# Editing an antibody against a PilZ domain protein

The starting design was an antibody Fv modelled against a PilZ domain-containing protein from Bacillales. It sat across a set of the target's β-strands and the loops beside them, with both its heavy chain (HC) and light chain (LC) in contact.

Target sequence: MDDSSRKEPFRYVMNQPIECWLELPAGNSGPGAGKLTEGVLLDLSRSGCKVRTSLNLRFTAGDTKLIIHFQLAEDKLQFEGSVRWGWMFGLGQFQYGIRLDLQEAEEEHLLRELEIWTNTRRAQGL

Starting design: VH: EVQLVQSGAEVKKPGESLKISCKGSGYTFTDYWIGWVRQMPGKGLEWMGFIYPGDGHINYAPSFQGQVTISADKSISTAYLQWSSLKASDTAMYYCARVFTESWDIAIDSWGQGTLVTVSS VL: DIQMTQSPSSLSASVGDRVTITCRASQSITNALAWYQQKPGKAPKLLIYAVSKLQSGVPSRFSGSGSGTDFTLTISSLQPEDFATYYCQQDVRQSPTFGQGTKVEIK

This is the structural model for those sequences.
Amino acid sequence: MDDSSRKEPFRYVMNQPIECWLELPAGNSGPGAGKLTEGVLLDLSRSGCKVRTSLNLRFTAGDTKLIIHFQLAEDKLQFEGSVRWGWMFGLGQFQYGIRLDLQEAEEEHLLRELEIWTNTRRAQGL
Amino acid sequence: EVQLVQSGAEVKKPGESLKISCKGSGYTFTDYWIGWVRQMPGKGLEWMGFIYPGDGHINYAPSFQGQVTISADKSISTAYLQWSSLKASDTAMYYCARVFTESWDIAIDSWGQGTLVTVSS
Amino acid sequence: DIQMTQSPSSLSASVGDRVTITCRASQSITNALAWYQQKPGKAPKLLIYAVSKLQSGVPSRFSGSGSGTDFTLTISSLQPEDFATYYCQQDVRQSPTFGQGTKVEIK
């Protein structure tokens, strides 16, 4: 599976995209701050993810923050992220590359949930 | 082995139409943006635009909007760059290239060999 | 549009020299910045992406650094095969742009 990857350890391509929700942090300017918008998680690693969403962040070339919510296994996860790239796709959709800005405890939490999710997939032949 | 194989060199006269091609192999063609880059003789690289073959969405660089047509036929994993009426100033090397995205990384990781287009009266 | 300006436009250097090429963005950008090498008559070849990550198969004498508006490609000990034109490029938004190029020539 990894022939085309510039592999970072533990990057997972979501063959079935996982639902996520995106919001702008409280205090950020712009319409829709605090409002959850549905998206799908296309890949995930220890340090970041790629998502697809109808949320137009009005992304500039600089740092844009958002909060991403998703559930892999047992716990609902919520992290602040920094948008590193954003490209528009058809039907009003966007893809964003997001670095997760994790505190140490958050990183440990993510890794525990990733391990559970990965083990469940192996047990199911996925 | 990601490969992008372009159609051969073209010699044309001003006012003629032209469609050049770029065939992708070794990857899922519909999952990646593919774009066209112009390099005029002795000059640098200029992005012309990109197509996402999975949904057909096209983004043109502003200076190329309305000047060329980018398209793709996903059934044969091929992208196209097309002029309705060539000008002498269209004389250049044209490359196709694949956009790679993984998580928060993005890069142009594969390039075609180039198609030289010469437009002279 | 984000303009990328490279410096210098050309340079002459000897085998073994340390070569430094800079790229300045017209506004602050993220780390979605890449460097390409192009030899005459050939397609560009990716050297570095995400500012500092080396593409597979690229020699370790190449390195990249920078943030904000200022980015640098360094060749620590120039080799005969490194005489080429180098381009920086930002991929942050849908109109990626290249620097104008830096030609590295033998002295």

All structures and binding outcomes here were computed, and none was measured. Numbering runs sequentially along each chain instead of following an antibody scheme, and antibody residues carry an HC or LC label.

Target Trp87 lay between the two chains, surrounded by HC Trp33, HC Phe50, HC Val99, HC Ile106 and CDR-L3. CDR-H3 reached across target Trp85 toward target Asp43 and Lys50, while CDR-L1 and CDR-L3 met the target loop from Phe59 to Gly62. Each new design was made from the best one so far, called the current lead.

## HC p.Trp33Tyr

The first design carried HC p.Trp33Tyr in CDR-H1, and predicted affinity stayed about the same. The tryptophan had rested against target Trp87 and Phe89. Tyrosine kept the first contact, lost the second, and formed hydrogen bonds to target Gln95 and the backbone of target Met88. Those bonds may have compensated for the smaller ring. The starting design remained the current lead.

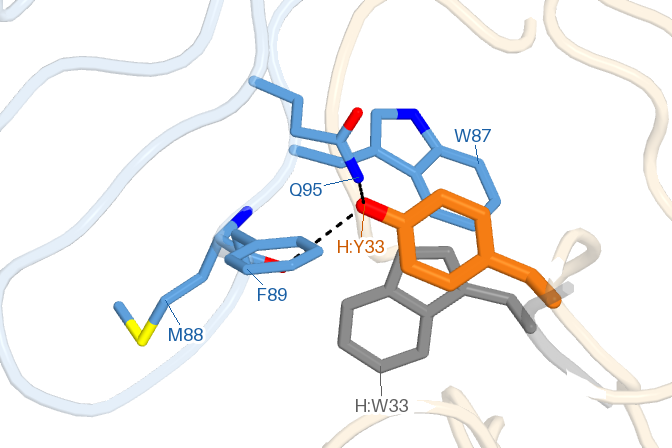
HC p.Trp33Tyr, with the old side chain in gray, the new one in orange, and target Trp87, Met88, Phe89 and Gln95 in blue. Here and below, any dashes link polar atoms that lie close in one sampled model; some don't hold up in repeat predictions, and the text doesn't count them.

## HC p.Phe50Leu and LC p.Arg93Leu

With HC p.Phe50Leu in CDR-H2 and LC p.Arg93Leu in CDR-L3, the antibody was predicted to bind more tightly. HC Leu50 lay against target Trp87, as the phenylalanine had. LC Arg93 had leaned only on target Thr60, whereas leucine also reached target Phe59 and Ala61.

A nonpolar side chain plausibly suited that uncharged stretch of loop, but the edits came together, so neither could take the credit alone. Both were carried forward.

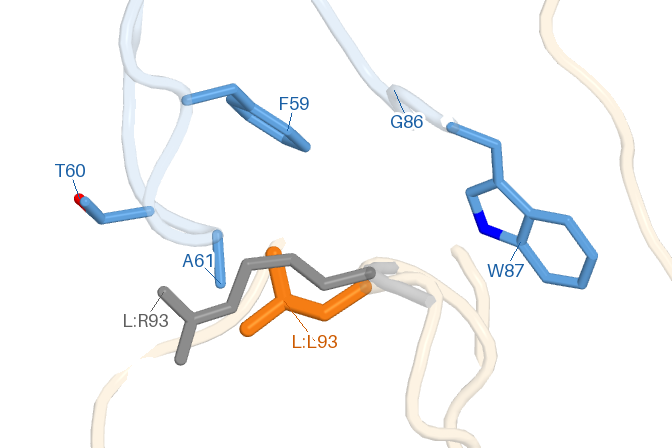
LC p.Arg93Leu beside target Phe59, Thr60, Ala61, Gly86 and Trp87.

## HC p.Phe100Asn

The CDR-H3 edit HC p.Phe100Asn sent computed binding sharply down. The phenylalanine had no consistent target contact in the current lead, and the edited antibody could not be placed reliably, so contacts did not explain the loss. One possibility is that the ring helped support the shape of CDR-H3. The edit was dropped.

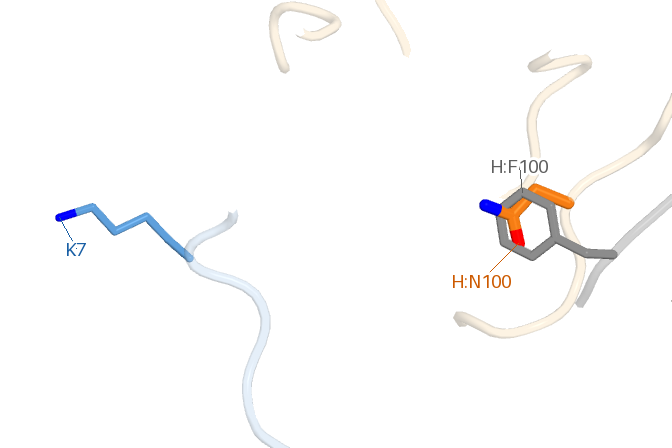
HC p.Phe100Asn, shown with target Lys7.

## LC p.Asp91Asn

After LC p.Asp91Asn in CDR-L3, predicted affinity rose. Both residues used their backbone to hydrogen-bond with target Trp87, so no new contact accounted for the gain. Asparagine is close to aspartate in shape but neutral, which may have lowered the cost of shielding this position from water beside an aromatic ring. The edit joined the current lead.

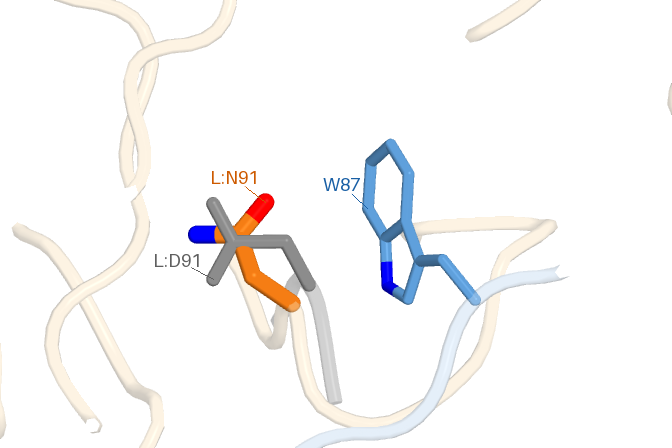
LC p.Asp91Asn next to target Trp87.

## LC p.Leu93Arg

LC p.Leu93Arg restored the original residue and left the modelled interaction essentially unchanged. Arginine touched target Phe59 and Thr60 but gave up target Ala61. Elsewhere, HC Ser103 gained a hydrogen bond to target Ser45, and HC Trp104 lost its backbone bond to target Trp85.

Leucine was therefore dispensable in this background, which hinted that HC p.Phe50Leu had mattered more in the earlier pair. The current lead kept LC Leu93.

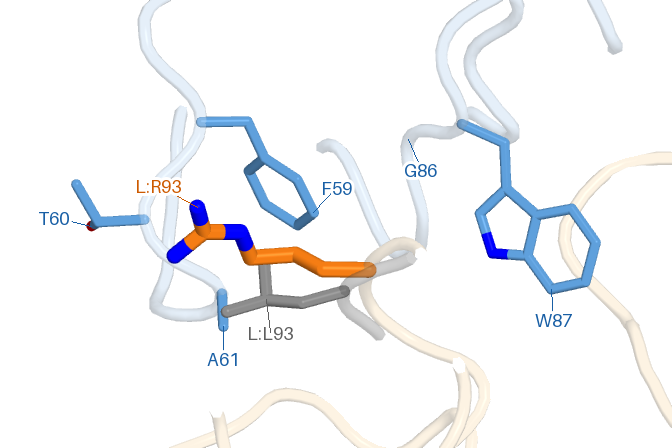
LC p.Leu93Arg with target Phe59, Thr60, Ala61, Gly86 and Trp87.

## HC p.Ile106Val

The design with HC p.Ile106Val in CDR-H3 was predicted to bind far more weakly. Valine still touched target Trp85 and Trp87, the same partners as isoleucine, so the contacts alone gave no explanation. Being one carbon smaller, it may have fitted less snugly against the rings or supported its own loop less well. Isoleucine stayed.

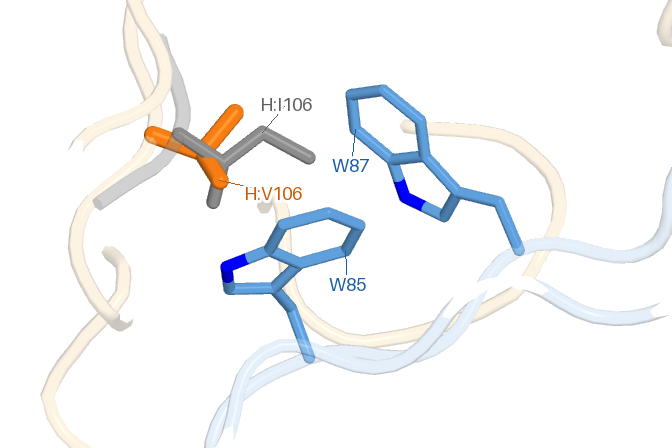
HC p.Ile106Val beside target Trp85 and Trp87.

## HC p.Trp33Phe

With HC p.Trp33Phe, predicted affinity fell steeply. Phenylalanine kept target Trp87 but traded target Phe89 for Trp85. CDR-H2 contacts changed too: HC Tyr52 lost target Phe89 and HC His57 lost target Met88 and Gly90, although HC Asn59 picked up target Met88 and Phe89.

Since tyrosine had been tolerated earlier, ring size alone was an unlikely cause. Phenylalanine offered neither tryptophan's breadth nor tyrosine's hydroxyl, and the site may need one or the other. The edit was set aside.

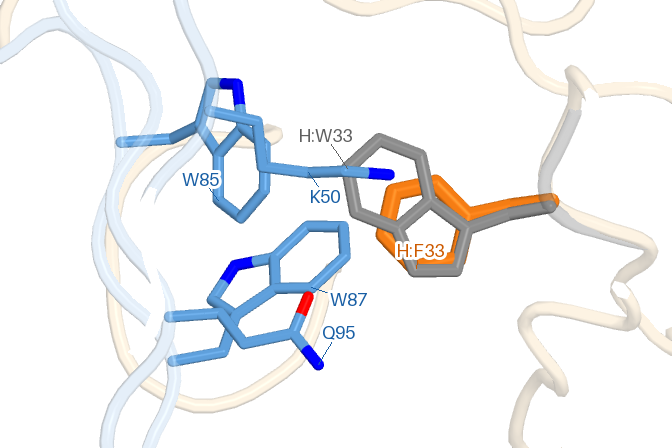
HC p.Trp33Phe with target Lys50, Trp85, Trp87 and Gln95, the old binder overlaid on the new pose.

## HC p.Ile106Leu and LC p.Leu93Met

Pairing HC p.Ile106Leu with LC p.Leu93Met made the antibody much less likely to bind, by the model. HC Ile106 had contacted target Trp85 and Trp87, and LC Leu93 had covered target Phe59 through Ala61. No dependable pose emerged for comparison.

The earlier sensitivity of HC position 106 made leucine's different branching the likelier cause, though this design did not separate the edits. Neither was kept.

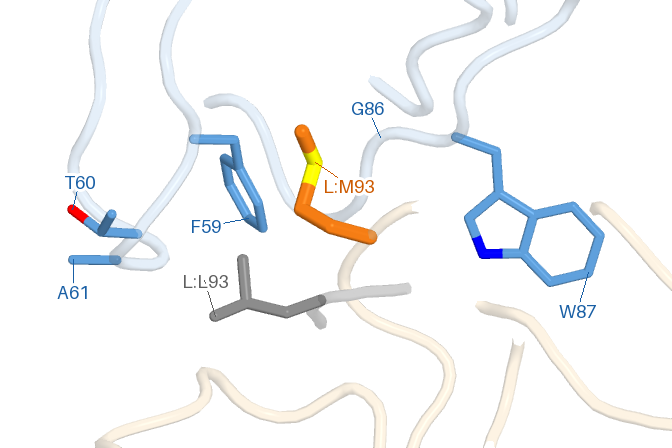
LC p.Leu93Met, shown with target Phe59, Thr60, Ala61, Gly86 and Trp87.

## HC p.Tyr52Asp and HC p.Trp104Asp

HC p.Tyr52Asp in CDR-H2 and HC p.Trp104Asp in CDR-H3 together left computed binding about level. HC Tyr52 had rested on target Phe89, which the aspartate only grazed. HC Trp104 had hydrogen-bonded to target Ser47 and Trp85 and spread over target Gly48, Arg84, Gly97, Ile98 and Arg99. Its replacement contacted the arginines and formed a salt bridge with target Arg84.

A favorable charge pairing may have balanced the lost aromatic packing. The current lead did not change.

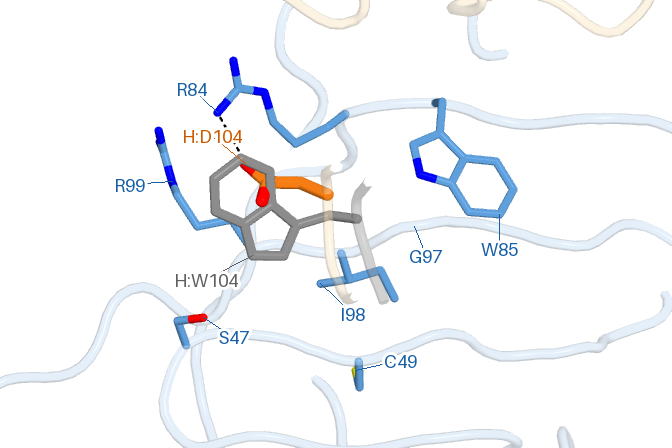
HC p.Trp104Asp among target Ser47, Cys49, Arg84, Trp85, Gly97, Ile98 and Arg99.

## LC p.Ile29Val

In CDR-L1, LC p.Ile29Val made the modelled interaction much weaker. Isoleucine had touched target Ala61, and the valine design found no trustworthy placement on the target. This position often anchors CDR-L1 against the antibody's core, so shortening it might have disturbed the loop as well as the contact. The edit was discarded.

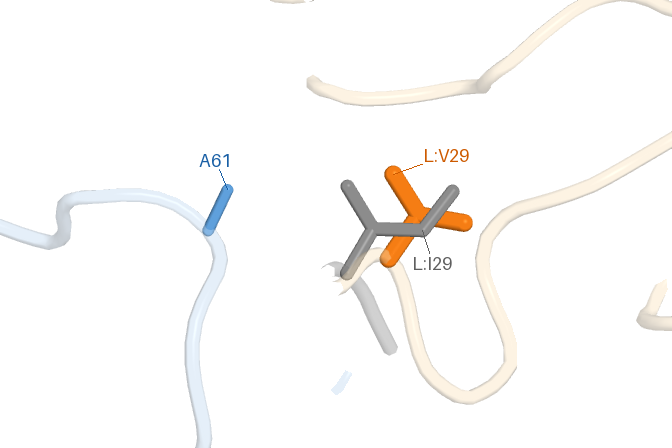
LC p.Ile29Val near target Ala61, with the variant overlaid on the earlier design's pose.

## LC p.Thr30Asn

One residue along, LC p.Thr30Asn caused a large fall in predicted affinity. Threonine had made a backbone-to-backbone hydrogen bond with target Ala61, and had both touched target Arg84 and bonded to its backbone. The new pose was too uncertain to interpret. Asparagine is also polar, but its different reach and branching may not have suited that arrangement. Threonine was retained.

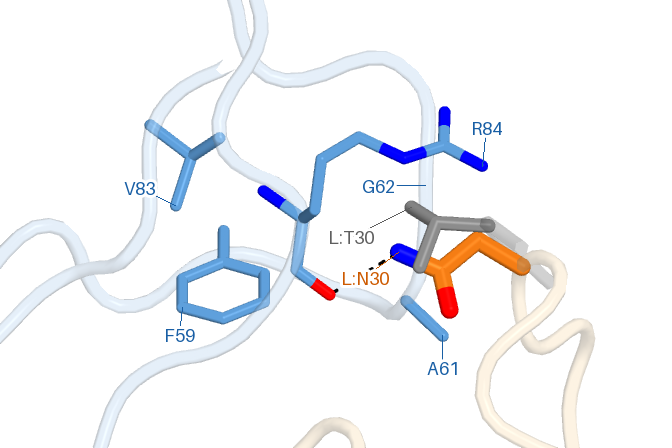
LC p.Thr30Asn with target Phe59, Ala61, Gly62, Val83 and Arg84.

## HC p.Trp104Asp

When HC p.Trp104Asp was made alone, computed binding went up. Aspartate gave up the tryptophan's contacts with target Ser47, Gly48 and Gly97. It kept those with target Arg84, Ile98 and Arg99, along with the backbone hydrogen bond to target Trp85. LC Thr30 also gained contact with target Phe59.

A small acidic residue probably suited the nearby arginines, although no salt bridge appeared in this design. Comparison with the earlier pair suggested that HC p.Tyr52Asp had cancelled the benefit. This design became the current lead.

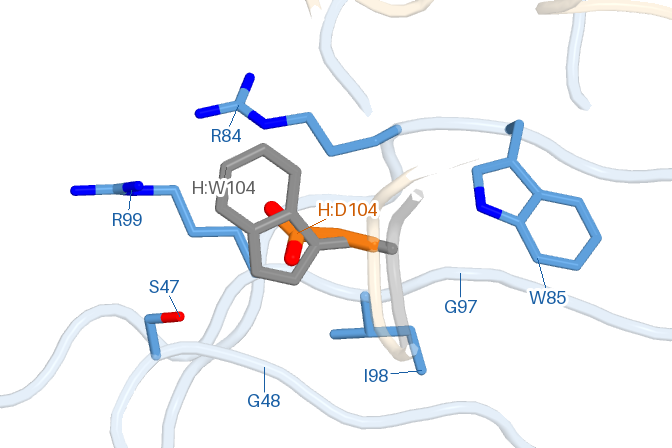
HC p.Trp104Asp with target Ser47, Gly48, Arg84, Trp85, Gly97, Ile98 and Arg99.

## HC p.Leu50Met and HC p.Phe100Glu

The design combining HC p.Leu50Met and HC p.Phe100Glu was predicted to bind much more weakly. Methionine preserved the contact with target Trp87, and glutamate reached target Arg6 and Lys7 where phenylalanine had lacked a stable partner. However, HC Val99 left target Trp87, and HC Ser103 lost its hydrogen bonds to target Asp43.

Those losses fitted the idea that HC Phe100 supported CDR-H3, though methionine could also have contributed. Both edits were dropped.

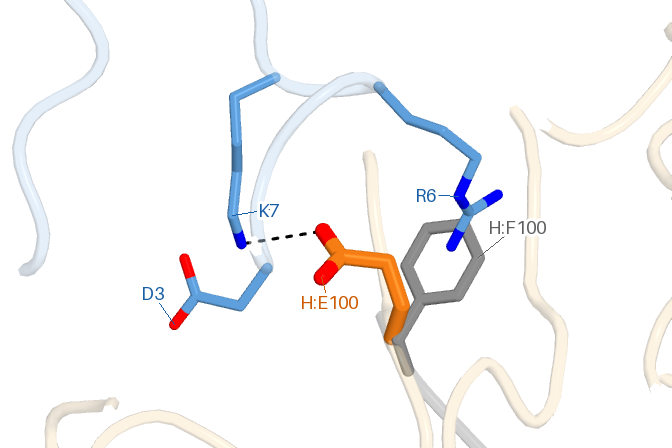
HC p.Phe100Glu beside target Asp3, Arg6 and Lys7.

## HC p.Trp33Asp and HC p.Phe100Glu

With HC p.Trp33Asp and HC p.Phe100Glu, the modelled interaction got far weaker. HC Asp33 formed a salt bridge with target Lys50, replacing the tryptophan's broad contact with target Trp85, Trp87, Phe89 and Gln95. HC Glu100 touched target Arg6 and paired with target Arg11.

The pose shifted, costing HC Thr101 its backbone bond to target Lys50 and HC Ser103 its bonds to target Asp43. The new salt bridges apparently could not make up for the lost packing and hydrogen bonds. Neither edit was carried forward.

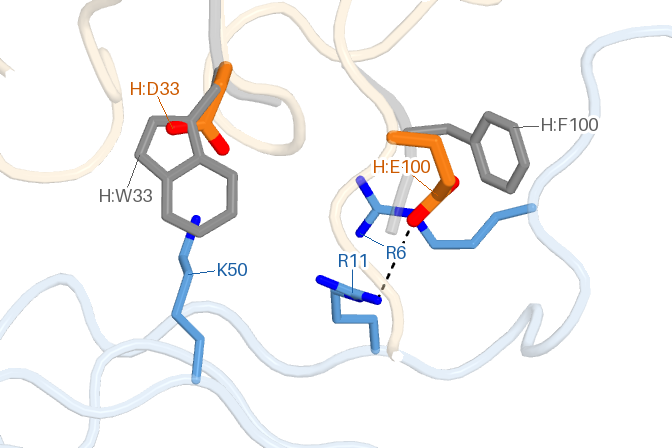
HC p.Trp33Asp and HC p.Phe100Glu with target Arg6, Arg11 and Lys50, the old binder overlaid on the new pose.

## LC p.Gln94Lys

LC p.Gln94Lys in CDR-L3 made little difference to predicted affinity. Glutamine had lain against target Trp87 and Met88 and bonded to the latter's backbone, while lysine only brushed target Gly86 and Trp87. Either those contacts mattered little, or gains elsewhere, including a salt bridge from HC Glu102 to target Arg6, offset their loss. The current lead kept glutamine.

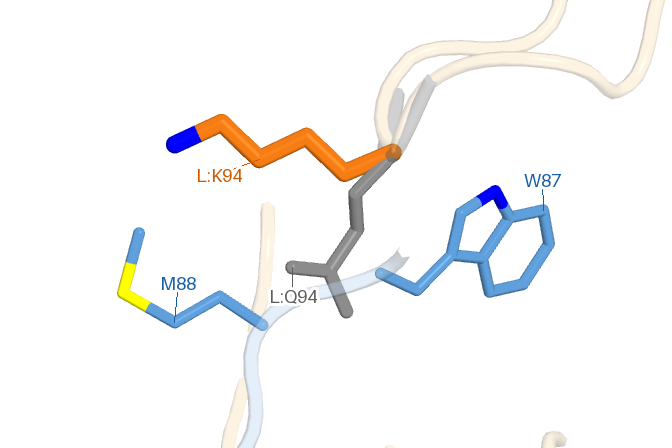
LC p.Gln94Lys next to target Trp87 and Met88.

## LC p.Asn31Thr and LC p.Gln94Val

With LC p.Asn31Thr in CDR-L1 and LC p.Gln94Val in CDR-L3, computed binding held roughly steady. LC position 31 only skimmed target Arg84 before and after. LC Val94 retained target Trp87 but lost both the packing and the hydrogen bond with target Met88, again suggesting that these were dispensable. The edits were not adopted.

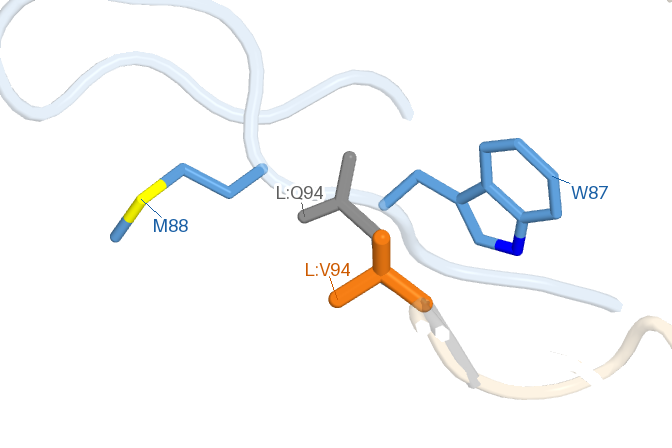
LC p.Gln94Val next to target Trp87 and Met88.

## The final design

The best design overall carried HC p.Phe50Leu, HC p.Trp104Asp, LC p.Asp91Asn and LC p.Arg93Leu. It was predicted to bind far more tightly than the starting antibody, and its interface was modelled with confidence.

Final sequence: VH: EVQLVQSGAEVKKPGESLKISCKGSGYTFTDYWIGWVRQMPGKGLEWMGLIYPGDGHINYAPSFQGQVTISADKSISTAYLQWSSLKASDTAMYYCARVFTESDDIAIDSWGQGTLVTVSS VL: DIQMTQSPSSLSASVGDRVTITCRASQSITNALAWYQQKPGKAPKLLIYAVSKLQSGVPSRFSGSGSGTDFTLTISSLQPEDFATYYCQQNVLQSPTFGQGTKVEIK

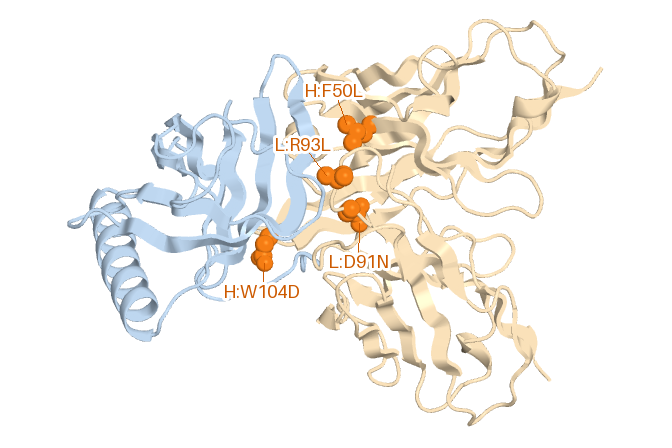
The whole final complex, with the target in pale blue, the binder in pale orange, and side chains that differ from the start as orange spheres.

## What this target wants from a binder

The predictions favored closely fitted hydrophobic packing around target Trp85, Trp87 and Phe89. That meant tryptophan or tyrosine at HC 33, isoleucine at HC 106, and probably tyrosine at HC 52. Leucine at HC 50 belonged to a favorable pair of edits, and neutral asparagine was preferred over aspartate at LC 91.

Around that core, they favored aspartate at HC 104 near target Arg84 and Arg99, with HC Thr101 and HC Ser103 keeping their hydrogen bonds to target Lys50 and Asp43. Isoleucine at LC 29 and threonine at LC 30 suited the target loop around Ala61. Phenylalanine was best retained at HC 100, even without a lasting target contact. There was more freedom at LC 93 and LC 94, and possibly LC 31.

The predictions argued against trimming either isoleucine, placing phenylalanine at HC 33, or exchanging the aromatic residues at HC 33 and HC 100 for acids. Even conservative edits could carry a large predicted cost, and added salt bridges did not guarantee a gain.